Q: The target is a Pseudomonadota adhesin, or possibly one domain of it: MAGDVEKGTTGEAGSVTGGRPTPKQSEIDVGNDLPEGAIPQPSFKDGESVPYGTPGSVRPDYCVGNICSIEVKNYNIETNSSGLIDNVSKQAIQRAENLPDGMVQDIVIDTRGQSVTQVQRDIIKEVIIAKSGGIIKSNNIRFR

The starting nanobody, numbered sequentially along its chain, is: EVQLVESGGGLVQAGGSLRLSCVASGIGARLKAMAWYRQPPGNERDWVATIRKRRLLYADSVKGRFTVSRDNAKNTLYLQMNSLEPEDTATYYCWDLLRDIWGQGTLVTVSS

Computed backbone of the complex, before any changes:
């Protein structure tokens, strides 16, 4: 539910019935795949780690070391790929002002329970890269 | 409010060079995170280059040929384009990433 997680919420989800994880379950599942020591919901402001709740801070879903932040997205691709693209690209631009300099922004798009073609994935990646002004790179967008 | 005006476009032969400028004006018009985009005839706008803080980012198609820079005292963003190819023909736009403000564009035509 939107109140449980500090991430870009999914838009209106027209998901495949029964097979699609919730946004919270997507976040949990991605976290379980990360190396031990990944930090859930770290807070950053002006390039520095700050306490949870610091005004004006940004809070990715996970962070692995000082190398990357990880955002988990659970959008219905068939009905709302434009919402996914807009959310990811705008969030990346805004977060780049507060994340540590050089930190990579990894995006994990959970499409389990959906029929998503390779052509659709390639287009989504291409448009996110362009709309983020290159802040998000191709090899930092992964589909699950 | 802040406005962006591009200039320096024109006709150039393949292999040539051109320098584009984007001047920000208005109250509070300090450059922050800025980018260049281009729209080839009949196509969507494509990202070209971004400058923010101390980072310079380039699309693969222009890397090594184009250089983005800025002069904060003049509130001016630059794009130096070298080794131009006909595929670089487009209307070039500057974009203020944080304010979400676009310029009106300047046309670059590269003849073969």
């Amino acid at each position: 539910m939107a109140g449980d997680v500090e991430k870009g919420t999914t838009g209106e989800a027209g998901s495949v019935t029964g097979g699609r994880p919730t946004p919270k379950q997507s976040e949990i599942d991605v976290g379980n795949d990360l190396p031990e020591g990944a930090i859930p919901q770290p807070s950053f402001k002006d390039g520095e780690s700050v306490p949870y709740g610091t005004p004006g801070s940004v809070r990715p879903d996970y962070c692995v070391g000082n190398i990357c932040s990880i955002e988990v997205k659970n959008y219905n691709i068939e009905t709302n790929s434009s919402g996914l693209i807009d959310n990811v690209s705008k969030q990346a631009i805004q977060r780049a002002e507060n994340l540590p300099d050089g930190m990579v922004q990894d995006i994990v798009i959970d499409t389990r329970g959906q029929s998503v073609t390779q052509v659709q994935r390639d287009i989504i990646k291409e448009v996110i890269i362009a709309k983020s002004g290159g802040i998000i790179k191709s090899n930092n967008i992964r589909f699950r | 409010e802040v406005q962006l005006v591009e200039s320096g476009g024109g006709l150039v032969q393949a292999g040539g060079s051109l320098r584009l400028s984007c001047v920000a004006s208005g109250i509070g018009a300090r450059l922050k995170a800025m980018a260049w985009y281009r729209q080839p005839p009949g196509n969507e706008r494509d990202w070209v280059a971004t400058i923010r803080k101390r980072r310079l980012l380039y699309a693969d198609s222009v890397k090594g040929r184009f250089t983005v820079s800025r002069d904060n005292a003049k509130n001016t963003l630059y794009l130096q384009m070298n080794s131009l190819e006909p595929e670089d023909t487009a209307t070039y736009y500057c974009w203020d990433l944080l304010r979400d403000i676009w310029g009106q564009g300047t046309l670059v035509t590269v003849s073969s």

All structures and effects on binding here are computed, and none is measured.

How does the mutant T50P/K53T/L97F fare?

A: Predicted affinity falls sharply. In the starting design, our first reference, CDR2 residues Thr50 and Lys53 hydrogen-bond to the target's backbone, Thr50 at Gly133 and Lys53 at Ala96 and Glu97. Leu97 in CDR3 rests against the target's Ile93. The mutant has no reliable placement on the target, and the blame cannot be divided among its substitutions.

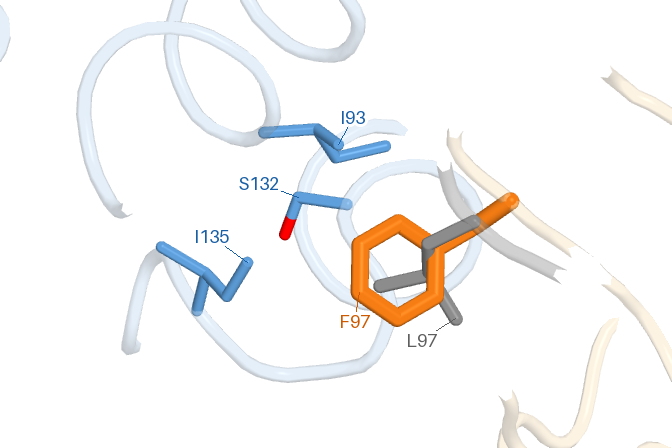
L97F overlaid on the reference pose near Ile93, Ser132 and Ile135, with the old side chain gray, the new one orange and target residues blue. Throughout, dashed lines are the polar contacts of just the one model drawn; some don't hold up in repeat predictions, and the text doesn't count them.

Q: What about L97K?

A: It is predicted to bind far worse, again without a trustworthy pose. The binder's Leu97 offers a branched hydrocarbon to the target's Ile93, and a charged lysine probably suits that greasy surface poorly.

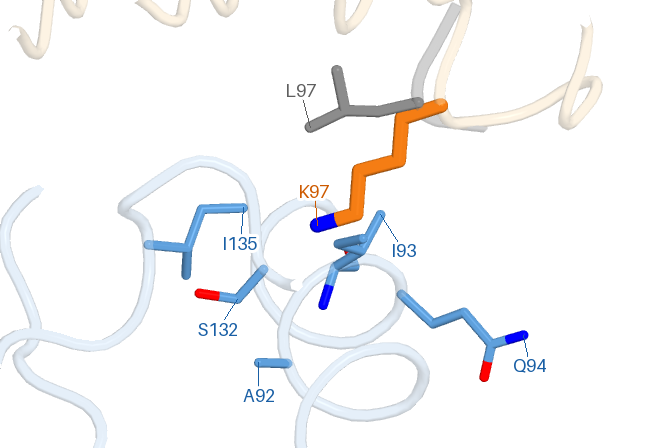
L97K overlaid on the reference pose, with the target's Ala92, Ile93, Gln94, Ser132 and Ile135.

Q: What does R54S do?

A: Predicted binding is stronger, and this mutant becomes the reference. Arg54 in CDR2 forms a salt bridge with the target's Asp101, which serine only grazes. The contacts do not explain the gain, though an exposed salt bridge can be worth little when water competes for both charges.

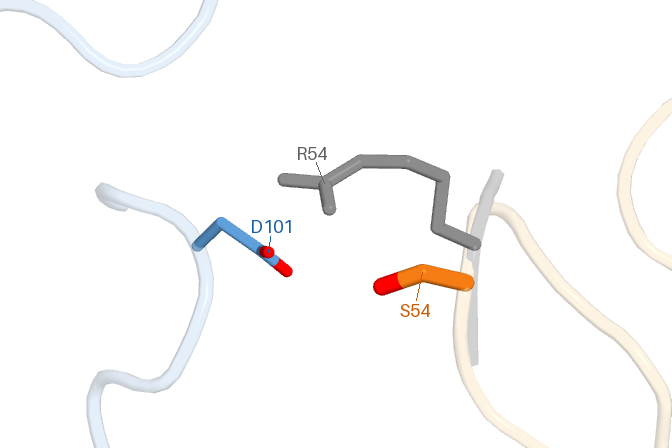
R54S beside the target's Asp101.

Q: And L97A?

A: It scores far below the reference, and no dependable pose emerges. Alanine keeps the position nonpolar but removes most of the side chain that meets the target's Ile93. Being uncharged is apparently not enough here.

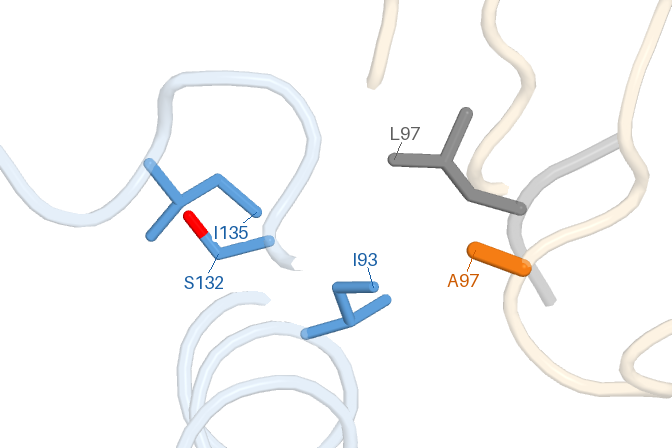
L97A with the target's Ile93, Ser132 and Ile135.

Q: How does A33L/R52Y/S54R compare?

A: Predicted affinity rises, and all three substitutions carry forward. In CDR1, Ala33 only brushes the target's Glu97, whereas leucine reaches its Ile93 and Ile135. In CDR2, Tyr52 keeps the arginine's packing against the target's Ala96 and Ile135, while giving up a backbone hydrogen bond to Ala96 and a salt bridge to Glu97. Arg54 returns, as does its bridge to Asp101.

The binder's Lys53 also gains a hydrogen bond to the backbone of the target's Leu99, and its Leu98 now meets Ile93. Fuller hydrophobic coverage is a plausible cause, but no single substitution can take the credit.

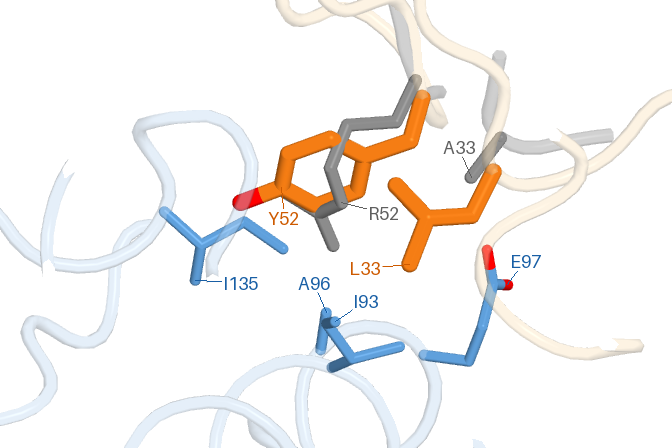
R52Y and A33L among the target's Ile93, Ala96, Glu97 and Ile135.

Q: What happens with L33D?

A: The mutant is far inferior by the score. Aspartate gives up the leucine's packing on the target's Ile93 and Ile135 and puts a negative charge near its Glu97, so repulsion probably compounds the loss. The binder's Tyr52 gains a hydrogen bond to the target's Ala96 backbone, but framework Tyr37 loses its bond to Gly133.

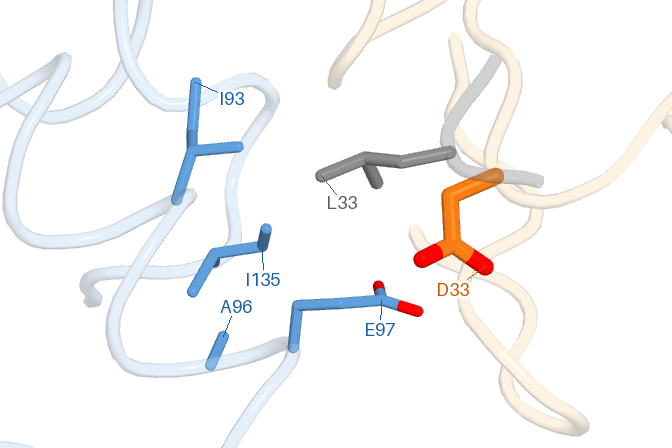
L33D with the target's Ile93, Ala96, Glu97 and Ile135.

Q: Next is L33I/Y52I/K53H. How does it do?

A: It is predicted to bind worse. Residue 33 shifts from the target's Ile93 and Ile135 to its Ala96 and Glu97, and Ile52 holds Ala96 but not Ile135. His53 keeps the backbone hydrogen bond to Ala96, yet lacks the lysine's bond to Leu99, packing on Glu97 and salt bridge to Asp101. The thinner CDR2 contact may be responsible, though the combination cannot establish that.

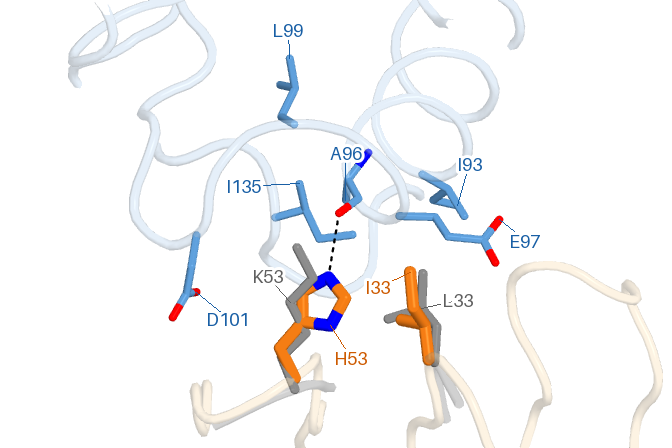
K53H and L33I with the target's Ile93, Ala96, Glu97, Leu99, Asp101 and Ile135.

Q: And Y52I by itself?

A: Predicted binding is weaker. Isoleucine touches the same target residues as tyrosine, Ala96 and Ile135, but framework Trp47 loses contact with the target's Ala130, and Lys53 loses its hydrogen bond to Ala96. The broad ring may help seat the surrounding binder residues in a way that isoleucine does not.

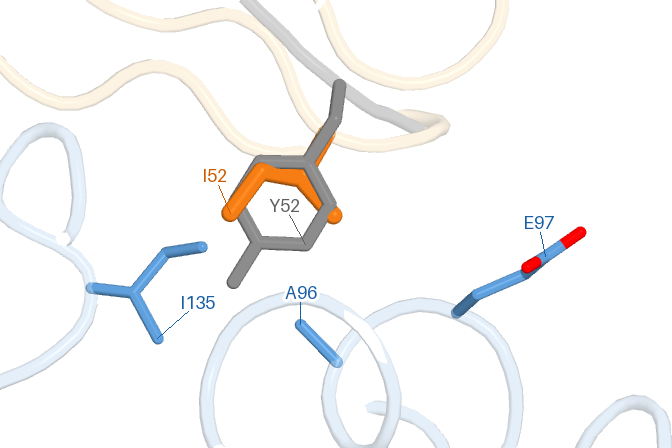
Y52I beside the target's Ala96, Glu97 and Ile135.

Q: What is the effect of L57H?

A: Predicted affinity falls steeply. Leu57 in CDR2 lies against the target's Gly134 and Ile135. Histidine keeps Gly134 and adds a hydrogen bond to the target's Lys137, but leaves Ile135, and the binder's Tyr37 loses its bond to Gly133. The new polar contact seems a poor trade for hydrophobic cover of this loop.

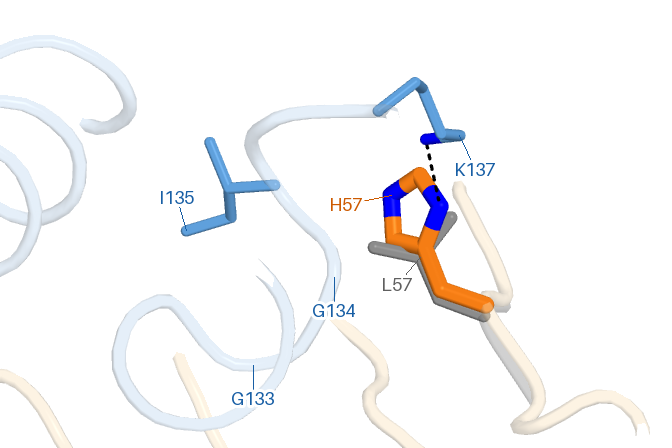
L57H with the target's Gly133, Gly134, Ile135 and Lys137.

Q: What about L97F alone?

A: This mutant scores far below the reference. Phenylalanine still meets the target's Ile93 and also reaches its Ser132 and Gly133. However, the binder's Tyr37 loses its hydrogen bond to Gly133, and Leu98 comes off Ile93. The ring probably crowds its neighbors, so touching more of the target need not mean fitting it better.

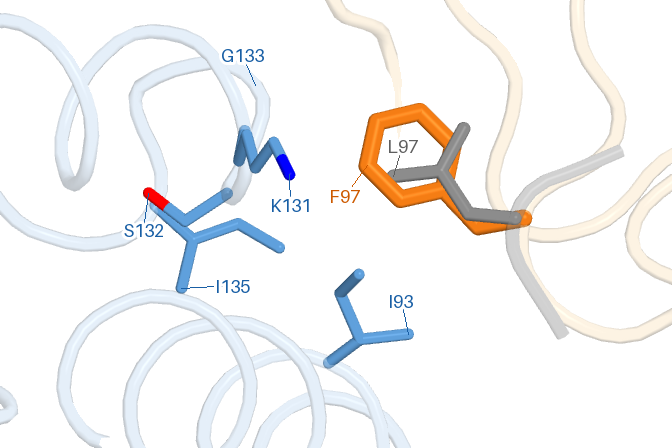
L97F with the target's Ile93, Lys131, Ser132, Gly133 and Ile135.

Q: How does Y52E fare?

A: It is inferior by the score. Glutamate hardly reaches the target's Ala96 and Ile135, where tyrosine packs. The binder's Leu33 also loses Ile93, and its Leu57 loses Ile135. A carboxylate is likely a poor partner for these nonpolar residues, and the surrounding packing appears to loosen with it.

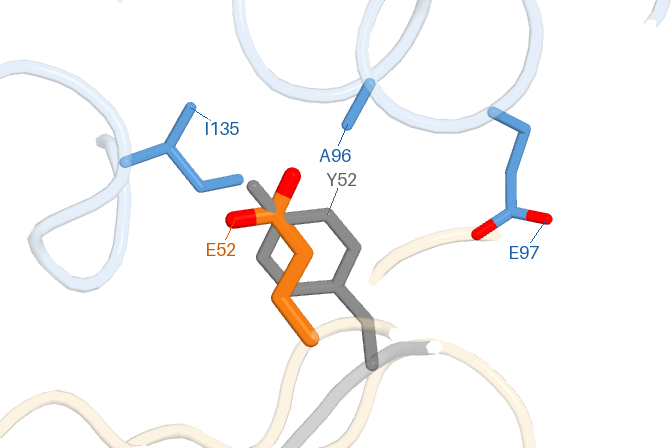
Y52E near the target's Ala96, Glu97 and Ile135.

Q: And Y52W/L97H/L98Y?

A: Predicted binding is much weaker. Tryptophan enlarges the ring facing the target's Ala96 and Ile135, while histidine and tyrosine replace the CDR3 leucines that cover its Ile93 and, for Leu98, its Glu97. The pose is too uncertain to read new contacts. Losing Leu97 could be enough, judging by the other mutants there, so this says little about the remaining substitutions.

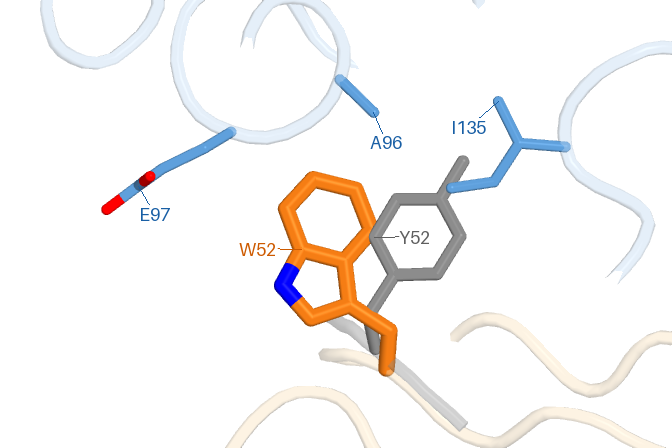
Y52W with the target's Ala96, Glu97 and Ile135.

Q: What comes of Y52L/R54F/L98P?

A: The mutant is predicted to bind worse. Leu52 keeps the target's Ala96 but not Ile135, Phe54 trades the Asp101 salt bridge for no lasting contact, and Pro98 keeps the target's Glu97 but not Ile93. The binder's Leu33 and Leu57 also lose Ile93 and Gly134, respectively. Reduced packing may account for the drop, but it cannot be traced to one substitution.

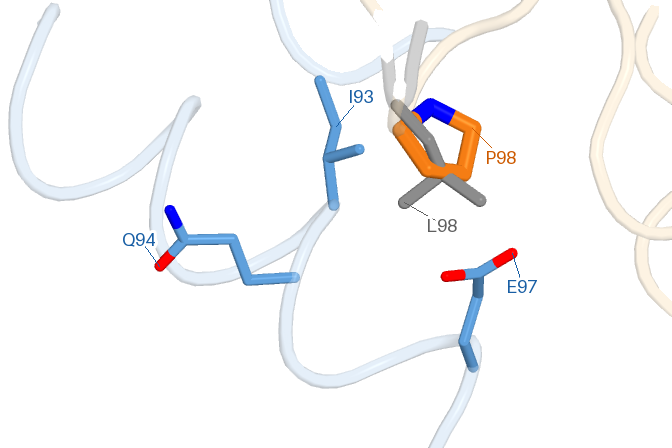
L98P beside the target's Ile93, Gln94 and Glu97.

Q: How about T50Q/K53Y/L98G?

A: Predicted affinity falls a long way, and the nanobody has no convincing placement. The substitutions replace Thr50, which bonds to the target's Gly133 backbone, and Lys53, which engages its Ala96, Glu97, Leu99 and Asp101. They also strip away the Leu98 side chain that lies on the target's Ile93 and Glu97. Their separate costs are unknown.

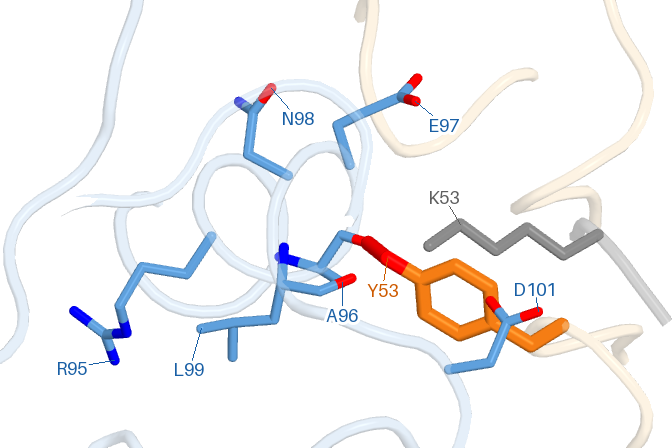
K53Y with the target's Arg95, Ala96, Glu97, Asn98, Leu99 and Asp101.

Q: What does L98K do?

A: It scores about level with the reference, which stays in place. Leucine packs against the target's Ile93 and Glu97, while lysine only skims those and Gln94. The binder's Lys32 gains contact with Glu97, and its Lys53 loses the hydrogen bond to Ala96. Position 98 seems more forgiving than neighboring Leu97, where lysine is predicted to be very costly.

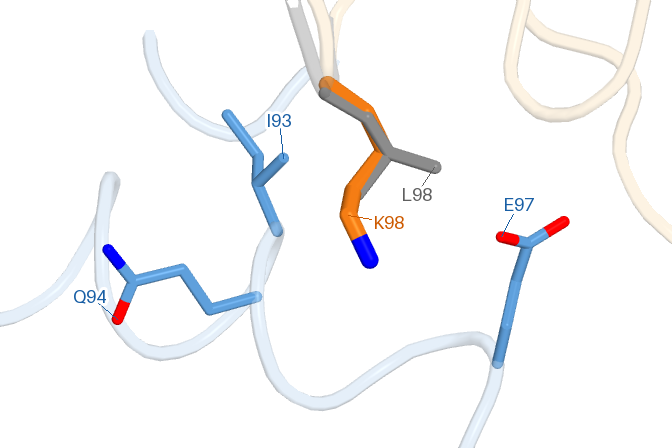
L98K near the target's Ile93, Gln94 and Glu97.

Q: And L33I on its own?

A: This mutant is superior by the score and becomes the reference. Leucine spans the target's Ile93 and Ile135, whereas isoleucine keeps Ile93 and turns to Ala96 and Glu97 on the same helix. Branching closer to the backbone may fit that helical face more snugly. The earlier L33I/Y52I/K53H mutant shows how a useful substitution can be hidden by its companions.

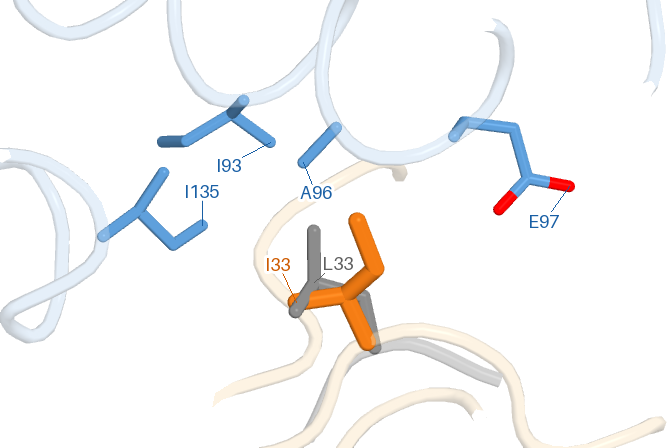
L33I among the target's Ile93, Ala96, Glu97 and Ile135.

Q: What happens with I33K?

A: It is predicted to bind much worse. Lysine still packs on the target's Ala96 and Glu97, adds a salt bridge to Glu97, and hydrogen-bonds to the Ile93 backbone instead of packing on that residue. Meanwhile the binder's Lys32 loses its own bridge to Glu97, and Lys53 loses its bond to Leu99. The new charge may simply displace an existing partner. With aspartate also faring badly, the site appears to prefer hydrocarbon to either charge.

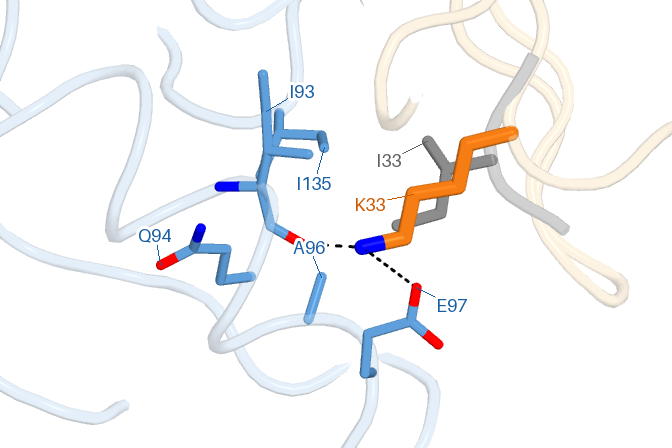
I33K with the target's Ile93, Gln94, Ala96, Glu97 and Ile135.

Q: How does L97V compare?

A: Predicted binding is far weaker. Valine still contacts the target's Ile93, but the binder's Ile33 loses Ala96 and Glu97, and its Leu98 loses Ile93. Given the results with alanine, lysine and phenylalanine, leucine's particular length and shape probably support the packing around it.

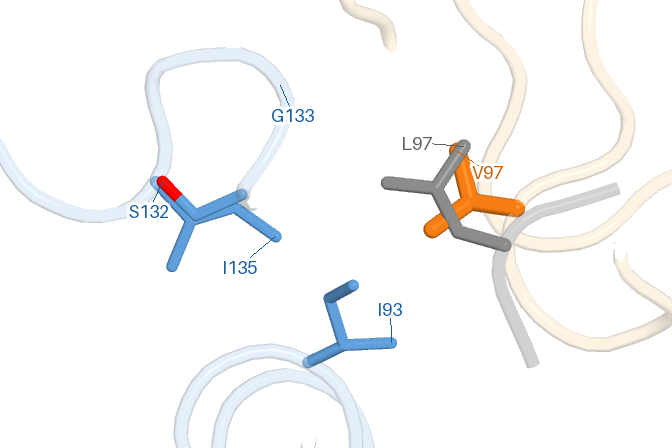
L97V with the target's Ile93, Ser132, Gly133 and Ile135.

Q: Which design is best overall?

A: The reference established by L33I, which scores far above the start and has a confidently predicted interface. Its net change is A33I/R52Y, since position 54 is back to arginine.

Its sequence is: EVQLVESGGGLVQAGGSLRLSCVASGIGARLKIMAWYRQPPGNERDWVATIYKRRLLYADSVKGRFTVSRDNAKNTLYLQMNSLEPEDTATYYCWDLLRDIWGQGTLVTVSS

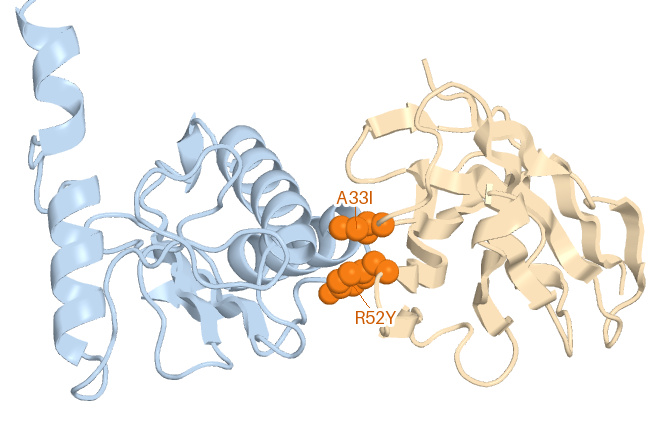
The final complex, with the target pale blue, the binder pale orange and side chains that differ from the start as orange spheres.

Q: What does this target want from a binder?

A: The predictions favor well-fitted nonpolar side chains over the target's helix at Ile93, Ala96 and Glu97 and its loop from Gly133 to Ile135. On the binder, that means leucine at 97 against Ile93, isoleucine at 33 along the helix, tyrosine at 52 across Ala96 and Ile135, and leucine at 57 on Gly134 and Ile135.

Around this core, the best design hydrogen-bonds to the target's backbone: Tyr37, Trp47 and Thr50 at Gly133, Tyr37 also at Ala130, and Lys53 at Ala96, Glu97 and Leu99. None of these binder residues is varied alone, so their individual worth is uncertain. The binder's Lys32 pairs with Glu97 and its Arg55 rests against Gly102. Positions 54 and 98 look more tolerant, accepting serine and lysine respectively.

The predictions argue against a smaller, bulkier or charged residue at binder position 97, either charge at 33, isoleucine or glutamate at 52, and histidine at 57. Above all, they disfavor buying a new hydrogen bond or salt bridge at the expense of the hydrophobic fit.